# Side-chain requirements of a minibinder against ribosomal protein bS18

The target is small ribosomal subunit protein bS18, with the sequence: MPRKPERKPGKKPNPLDQAGITHIDYKDTDLLRRFISDRGKIRSRRVTRVTVQQQRRLAKAIKNAREMALLPYSSR

The starting design is a minibinder of 74 residues: SGAIHRRVRRMAAPISREITRLIKAGEIDAALRLKRRAKREVRAVVRGAGWRLEEFHVAKRGDRYVVRAVLRPA

The two are predicted to dock like this:
């Protein structure tokens, strides 16, 4: 049976805010890979825990990165 | 293969070379701008020949970046 953490204080941290990241650059593919699935789709906000605006910026950056083949479809 | 396909391939070769050069030089924003401008130019040529540009994107082939264009009849 999966174990759940027993105690969670307050709000869960936003990983972009925790890392101090204020600008999402499509050229930073190491950053973008943290928020995409193995098929290259951006994970839902339930998983990413970023704001709506940050999610939109991530999605746009991922699109730009794919347009320039900076995010390869490694299994394709 | 058709004349329009050959013409697009001839247009794409120098575009692919320049995109590769720019990416390798770290000029990725310039490469994206070039790619988008090239798409507009190719689309105009293709439309003038009675075809439609279905896809126009960069694909990585080894250490090079090549433009792939897919055409279909208008």

The site comprises a target helix bearing K63, N64, E67 and M68, the loop that follows it, including A69 and L70, and a separate loop bearing Y26 and K27. In the starting design, the binder's second helix meets this surface through I28, D29, L32, K35 and R36, while its first and second strands contribute V58 and Y65, respectively.

All structures here are predicted, and every binding outcome is computed from them rather than measured. Each candidate makes one substitution in the best design so far, termed the incumbent, and is compared with it.

## The binder's helices at the target surface

The first candidate, K35F, replaces a second-helix lysine that lies against target E67 and M68 and forms a salt bridge with the glutamate. Relative to the starting design, it is predicted to benefit binding, and it becomes the incumbent. The phenylalanine keeps both packing partners, while binder L32 reaches target N64 and binder K39 pairs with E67, albeit near the positive charge of target K63. The ring probably suits the methionine better, with K39 taking over the ionic role.

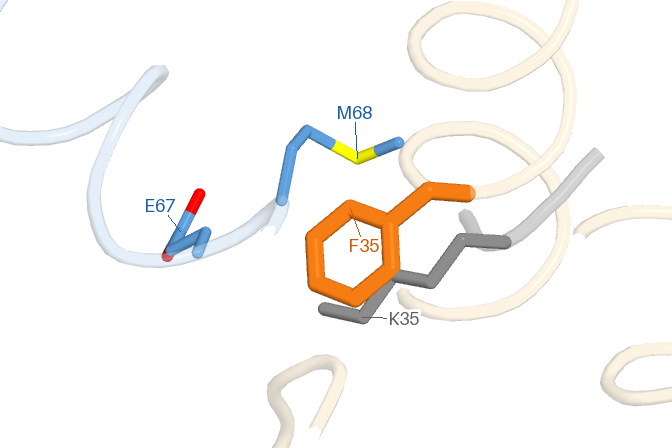
K35F beside target E67 and M68, with the old side chain in gray, the new one in orange and target residues in blue. In every panel, a dashed line is a polar contact in that particular model; some don't hold up in repeat predictions, and the text doesn't count them.

F35G removes the ring that now rests on target E67 and M68. Modelled in complex with the target, this variant seems a far weaker binder. It has no reliable bound pose. Glycine offers no side chain for packing and tends to destabilize helices, and either effect could account for the loss.

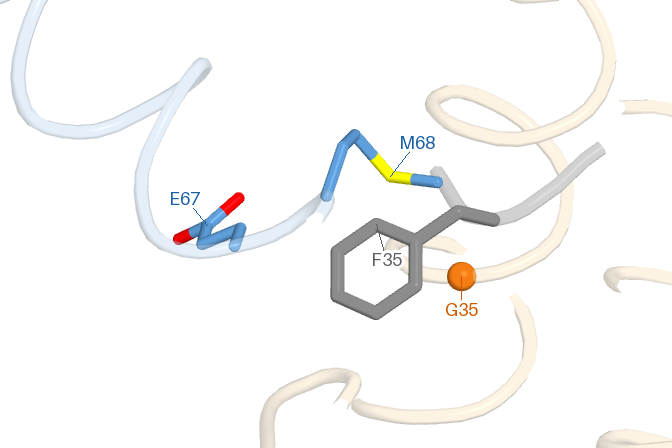
F35G, shown with target E67 and M68.

A31I enlarges an alanine one helical turn earlier, which only grazes target M68. In this variant, the predicted interaction with the target is greatly weakened. No dependable placement of the binder emerges. The alanine's light contact may conceal a tight space, too small for a branched side chain.

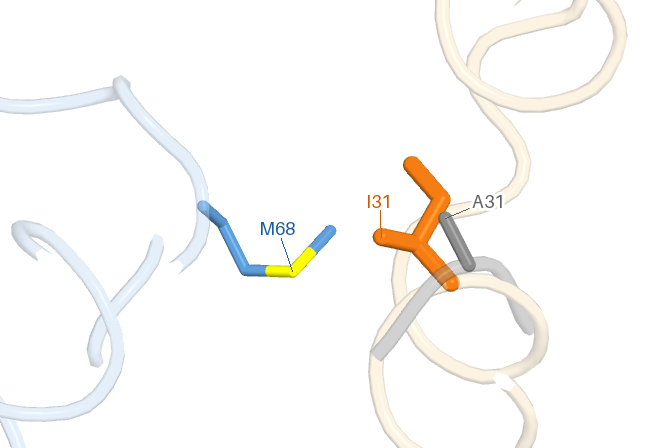
A31I laid onto the incumbent's pose, next to target M68.

D29R reverses the charge of a second-helix aspartate that hydrogen-bonds to target Y26 and forms a salt bridge with target K27. Its computed affinity is far lower than the incumbent's, and the geometry of the complex becomes uncertain. Arginine presumably disrupts the hydrogen bonding and turns attraction to the lysine into repulsion.

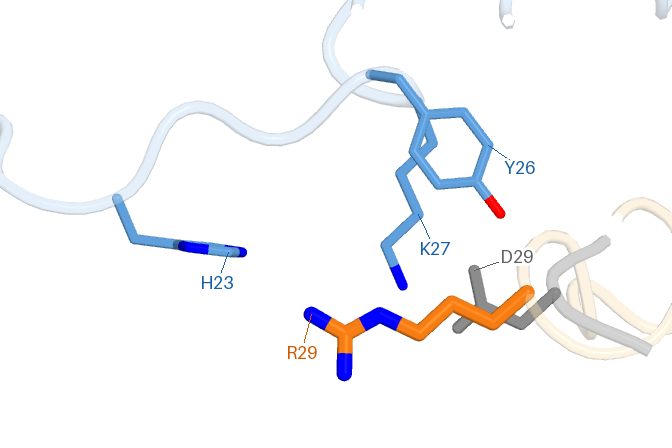
D29R with target H23, Y26 and K27.

I23Y places an aromatic ring in the first helix, where isoleucine makes marginal contact with target M68. Carrying it, the binder is expected to attach much less firmly. The prediction settles on no trustworthy arrangement, perhaps because a broad, rigid ring cannot fit at this edge of the interface.

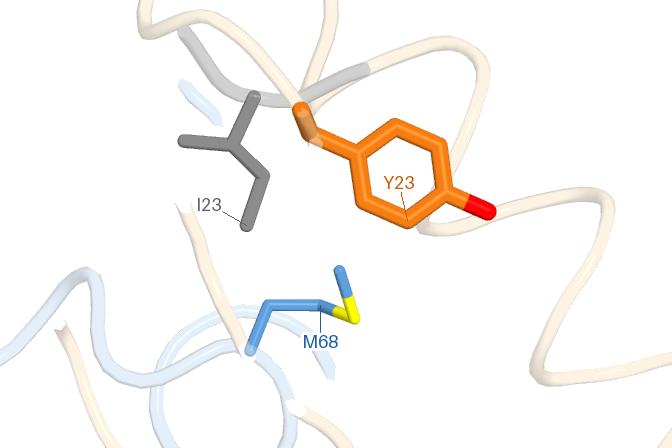
I23Y superimposed on the incumbent's pose, near target M68.

## The first strand and the second helix

A59E introduces a negative charge in the first strand, at an alanine with no consistent target contact. The substitution is predicted to be neutral for binding, and the incumbent stays. The glutamate likewise finds no steady partner, which probably explains why it is tolerated.

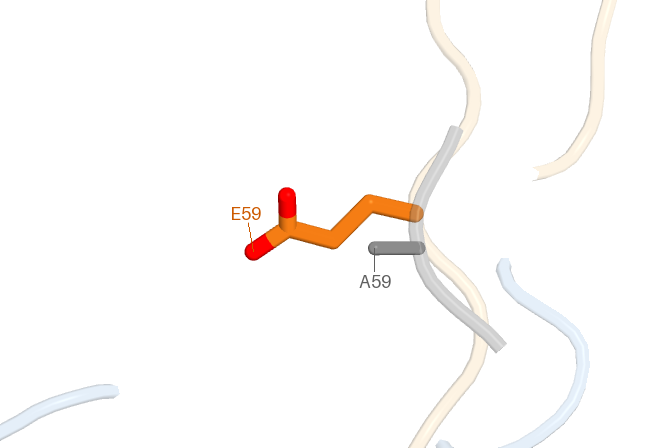
A59E, with no target residue close enough to be drawn.

K39R exchanges one basic residue for another in the second helix, where lysine pairs with target E67 and lies near target K63. In the modelled complex, the variant appears to be a weaker binder. Arginine retains the salt bridge and no longer sits close to K63, so the contacts do not explain the decline.

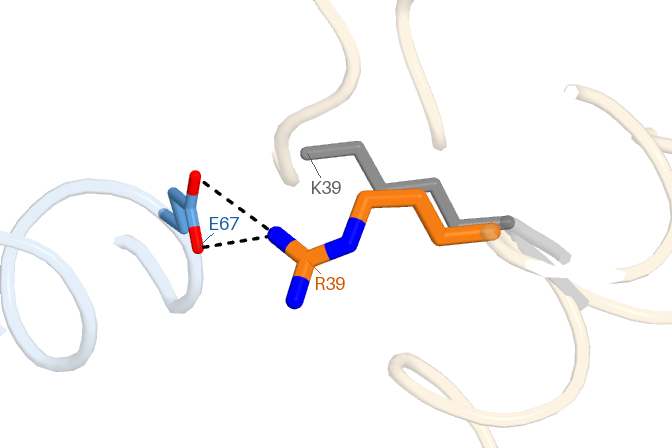
K39R alongside target E67.

A31Q puts a longer, polar side chain in place of the alanine that brushes target M68. The computed interaction is severely weakened, and no credible pose results. Since flexible glutamine fares like hydrophobic isoleucine, size seems a likelier cause than polarity.

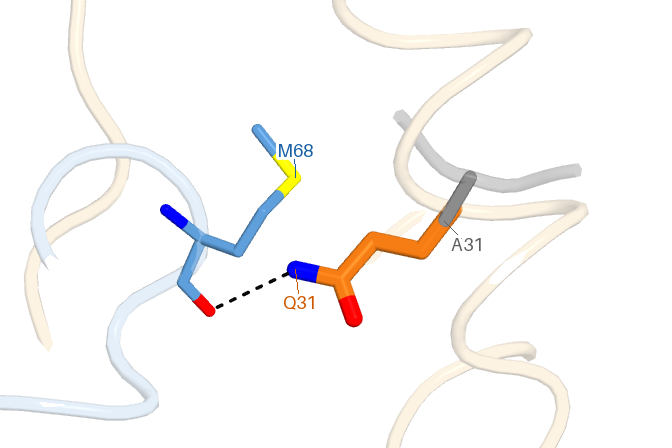
A31Q and the neighbouring target M68.

D29Y substitutes a neutral aromatic residue for the aspartate that engages target Y26 and K27. Predicted affinity falls far below that of the incumbent. The binder cannot be placed with confidence. Tyrosine brings no positive charge, so repulsion alone cannot explain both results at this position; loss of the aspartate's compact polar contacts could.

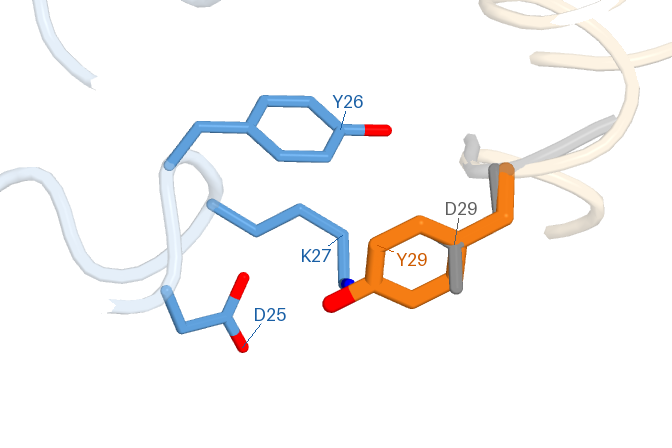
D29Y laid onto the incumbent's pose, with target D25, Y26 and K27.

K60A shortens a lysine in the binder's first strand that lightly touches target A69. With this substitution, the binder is expected to attach about as firmly as before, and the incumbent is retained. Alanine makes the same faint contact, suggesting that the lysine's charge contributes little.

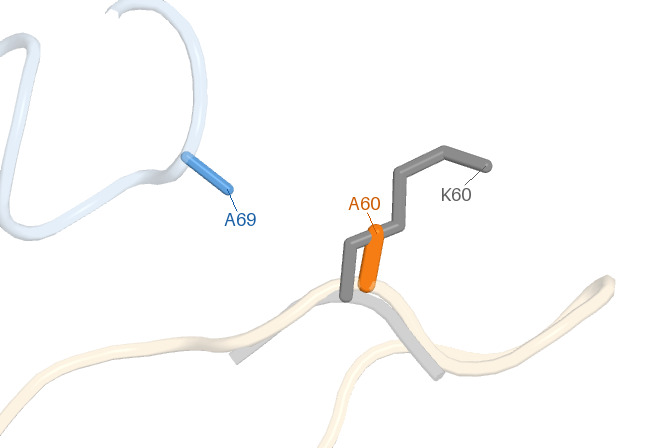
Binder substitution K60A near target A69.

## The surroundings of target M68 and A69

I23M gives the first helix an unbranched side chain where isoleucine skims target M68. Relative to the incumbent, it is predicted to favor binding, and it is carried forward with K35F. Methionine lightly touches both M68 and target L70, while binder R36 gains a salt bridge with target E67 and approaches target K63. A flexible chain may follow this surface in a way that neither isoleucine nor tyrosine can.

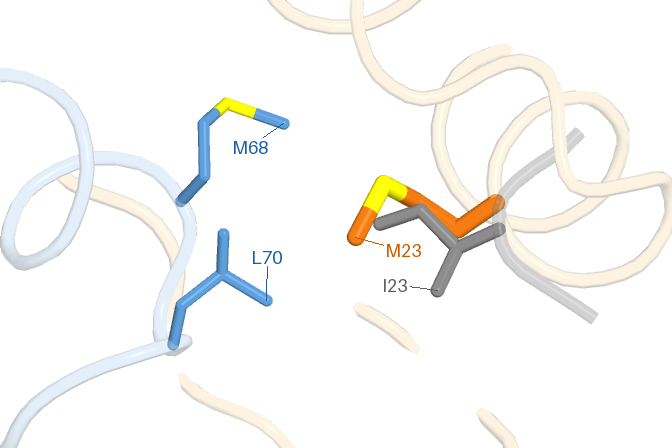
I23M with target M68 and L70.

A31F sets a phenyl ring on the second-helix alanine at the margin of target M68. Modelled with the target, the variant is seemingly a much weaker binder. Its bound position is unresolved. Branched, polar and aromatic replacements all behave alike, which supports the inference that binder position 31 has very little room.

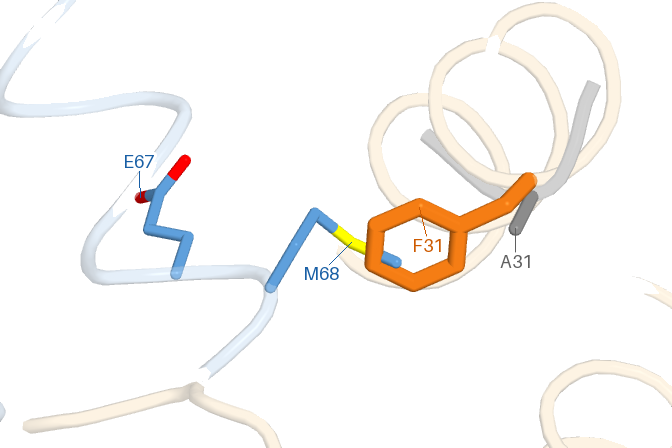
A31F overlaid on the incumbent's pose, beside target E67 and M68.

V58K alters a first-strand valine that rests against target E67 and M68 and shares a main-chain hydrogen bond with E67. The modelled interaction is sharply weakened, with no convincing pose. Although lysine could in principle pair with the glutamate, it probably sacrifices the compact nonpolar packing that holds the two backbones together.

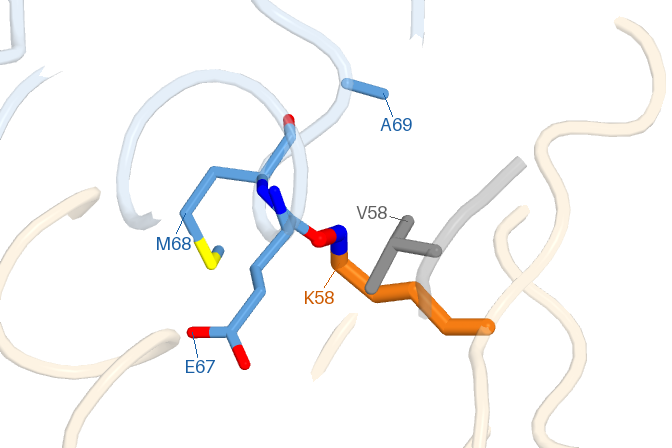
V58K with target E67, M68 and A69.

I19L shifts the branch point of a first-helix side chain in glancing contact with target M68. The variant's predicted affinity is lower than the incumbent's. Leucine keeps that contact, and binder R36 is no longer near target K63. Neither observation accounts for the result, although side-chain shape may matter to the binder's internal packing.

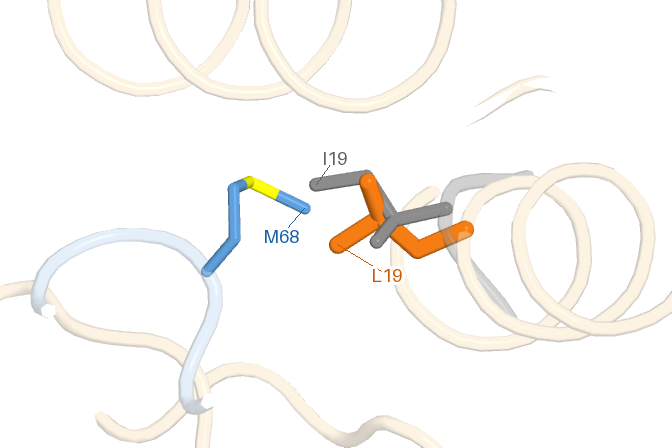
I19L next to target M68.

K60L makes a hydrophobic residue of the binder lysine that grazes target A69. Carrying it, the binder is predicted to hold the target less firmly. Leucine still touches A69 lightly, but binder R36 loses both its salt bridge with target E67 and its proximity to target K63. Because alanine is tolerated here, leucine's branched bulk is a more plausible cause than the missing charge.

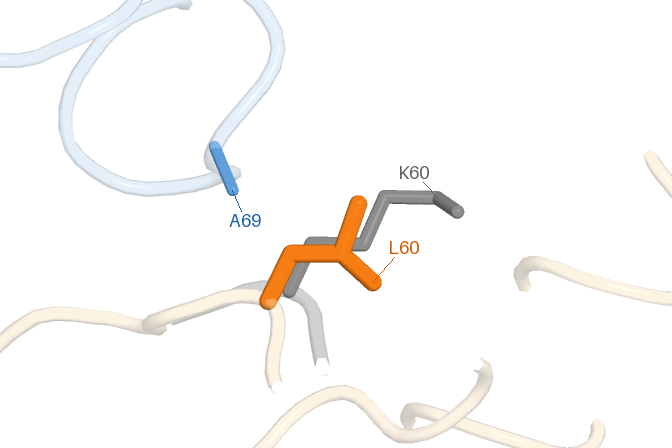
Binder substitution K60L beside target A69.

## Along the second helix to the strand edge

F35H replaces the phenyl ring lying across target E67 and M68 with a smaller, more polar one. The prediction is that this is detrimental to binding. Histidine packs against M68 alone, and binder R36 again parts from target E67 and K63. Together with the lysine and glycine variants, this suggests that binder position 35 needs a broad nonpolar surface.

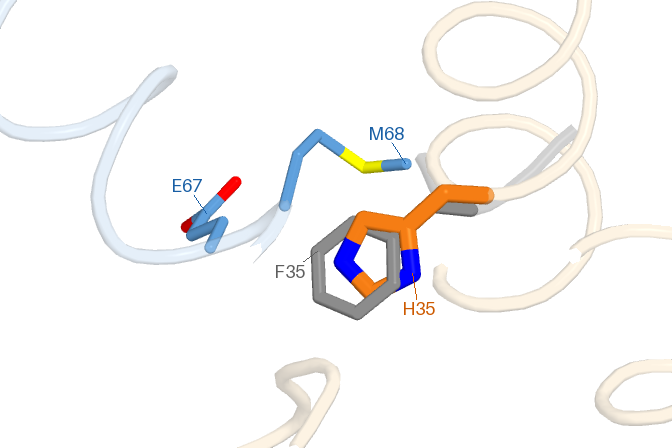
F35H, shown with target E67 and M68.

I28R introduces a charge at a second-helix isoleucine that nestles against target Y26 and K27 and makes a backbone hydrogen bond to Y26. In complex with the target, the modelled variant appears far weaker. The hydrogen bond survives and arginine lies against target K27 and L70, but packing on Y26 is lost, as are binder R36's interactions with target E67 and K63. Uncovering the tyrosine while placing a positive charge beside a lysine is the likely cost.

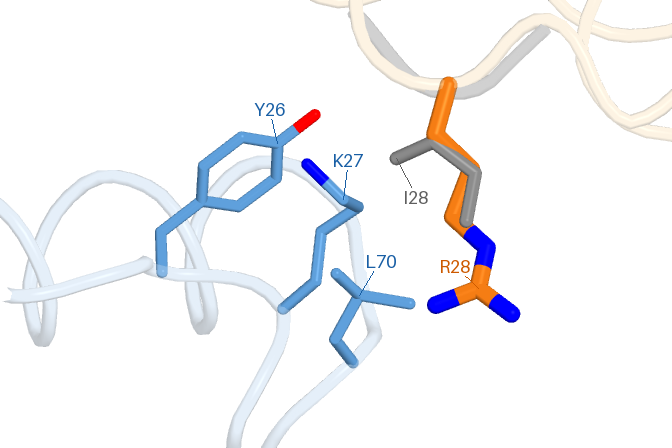
I28R among target Y26, K27 and L70.

R36M neutralizes a second-helix arginine that hydrogen-bonds to target N64, pairs with target E67 and sits close to target K63. The predicted interaction is strengthened, and this candidate becomes the incumbent, retaining K35F and I23M. Methionine only brushes N64, while binder H57 now packs against E67. Relief of repulsion from K63, together with the new packing, may outweigh the lost polar contacts, especially as binder K39 still pairs with the glutamate.

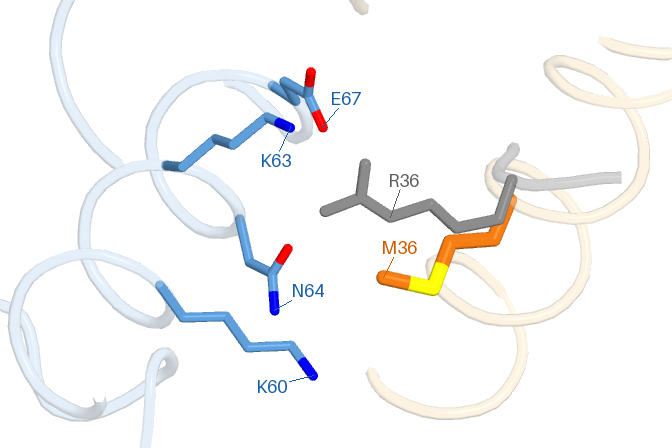
R36M with the target's K60, K63, N64 and E67.

F56H changes a first-strand phenylalanine that just reaches target E67. Computed affinity is lower than for the incumbent, which is kept. Histidine makes the same slight contact, so the interface offers no clear explanation; the phenyl ring may instead help to support the binder's own fold.

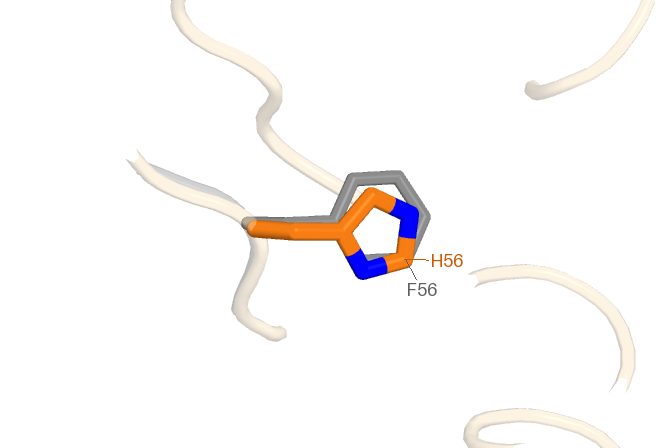
F56H, with no target residue near enough to be drawn.

## The assembled interface

The best design overall is I23M/K35F/R36M, which is predicted to bind far better than the starting design.

Its sequence is: SGAIHRRVRRMAAPISREITRLMKAGEIDAALRLFMRAKREVRAVVRGAGWRLEEFHVAKRGDRYVVRAVLRPA

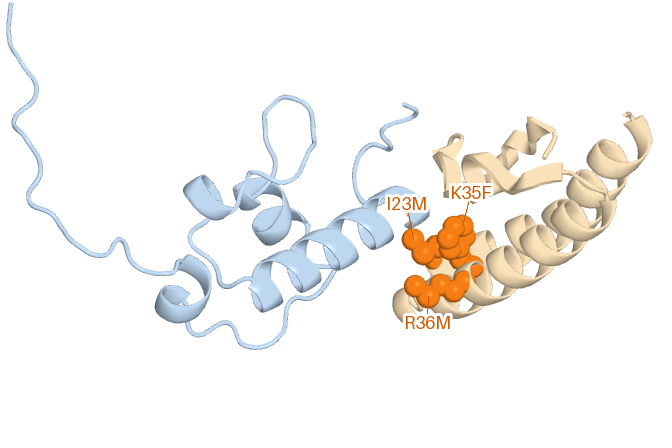
The final complex, with the target in pale blue, the binder in pale orange and the side chains of I23M/K35F/R36M as orange spheres.

In this confidently modelled interface, the binder spans both parts of the site. At the target's Y26 and K27 loop, the predictions favor a hydrophobic isoleucine at binder position 28 to cover the tyrosine, and an aspartate at 29 to supply hydrogen bonding and a salt bridge. Around target M68 they favor nonpolar packing, with phenylalanine at binder position 35 and valine at 58, whose backbone also bonds to that of target E67. Binder L32 adds packing against target Y26, N64 and M68, binder H57 against target E67 and Y73, and binder Y65 against target A69, although no candidate tests these positions.

Near target K63 and E67, the preferred arrangement is a lysine at binder position 39 for the salt bridge and an uncharged methionine at 36. At the binder's periphery, the predictions favor flexible methionine at 23, isoleucine at 19 and phenylalanine at 56, while tolerating glutamate at 59 and alanine at 60.

They weigh most heavily against enlarging binder A31, replacing D29 with arginine or tyrosine, placing a positive charge at 28 or 58, and introducing tyrosine at 23 or glycine at 35. Smaller predicted penalties attend histidine at 35 or 56, leucine at 19 or 60, and arginine at 39, so even a conservative substitution that preserves a contact cannot be assumed to be neutral.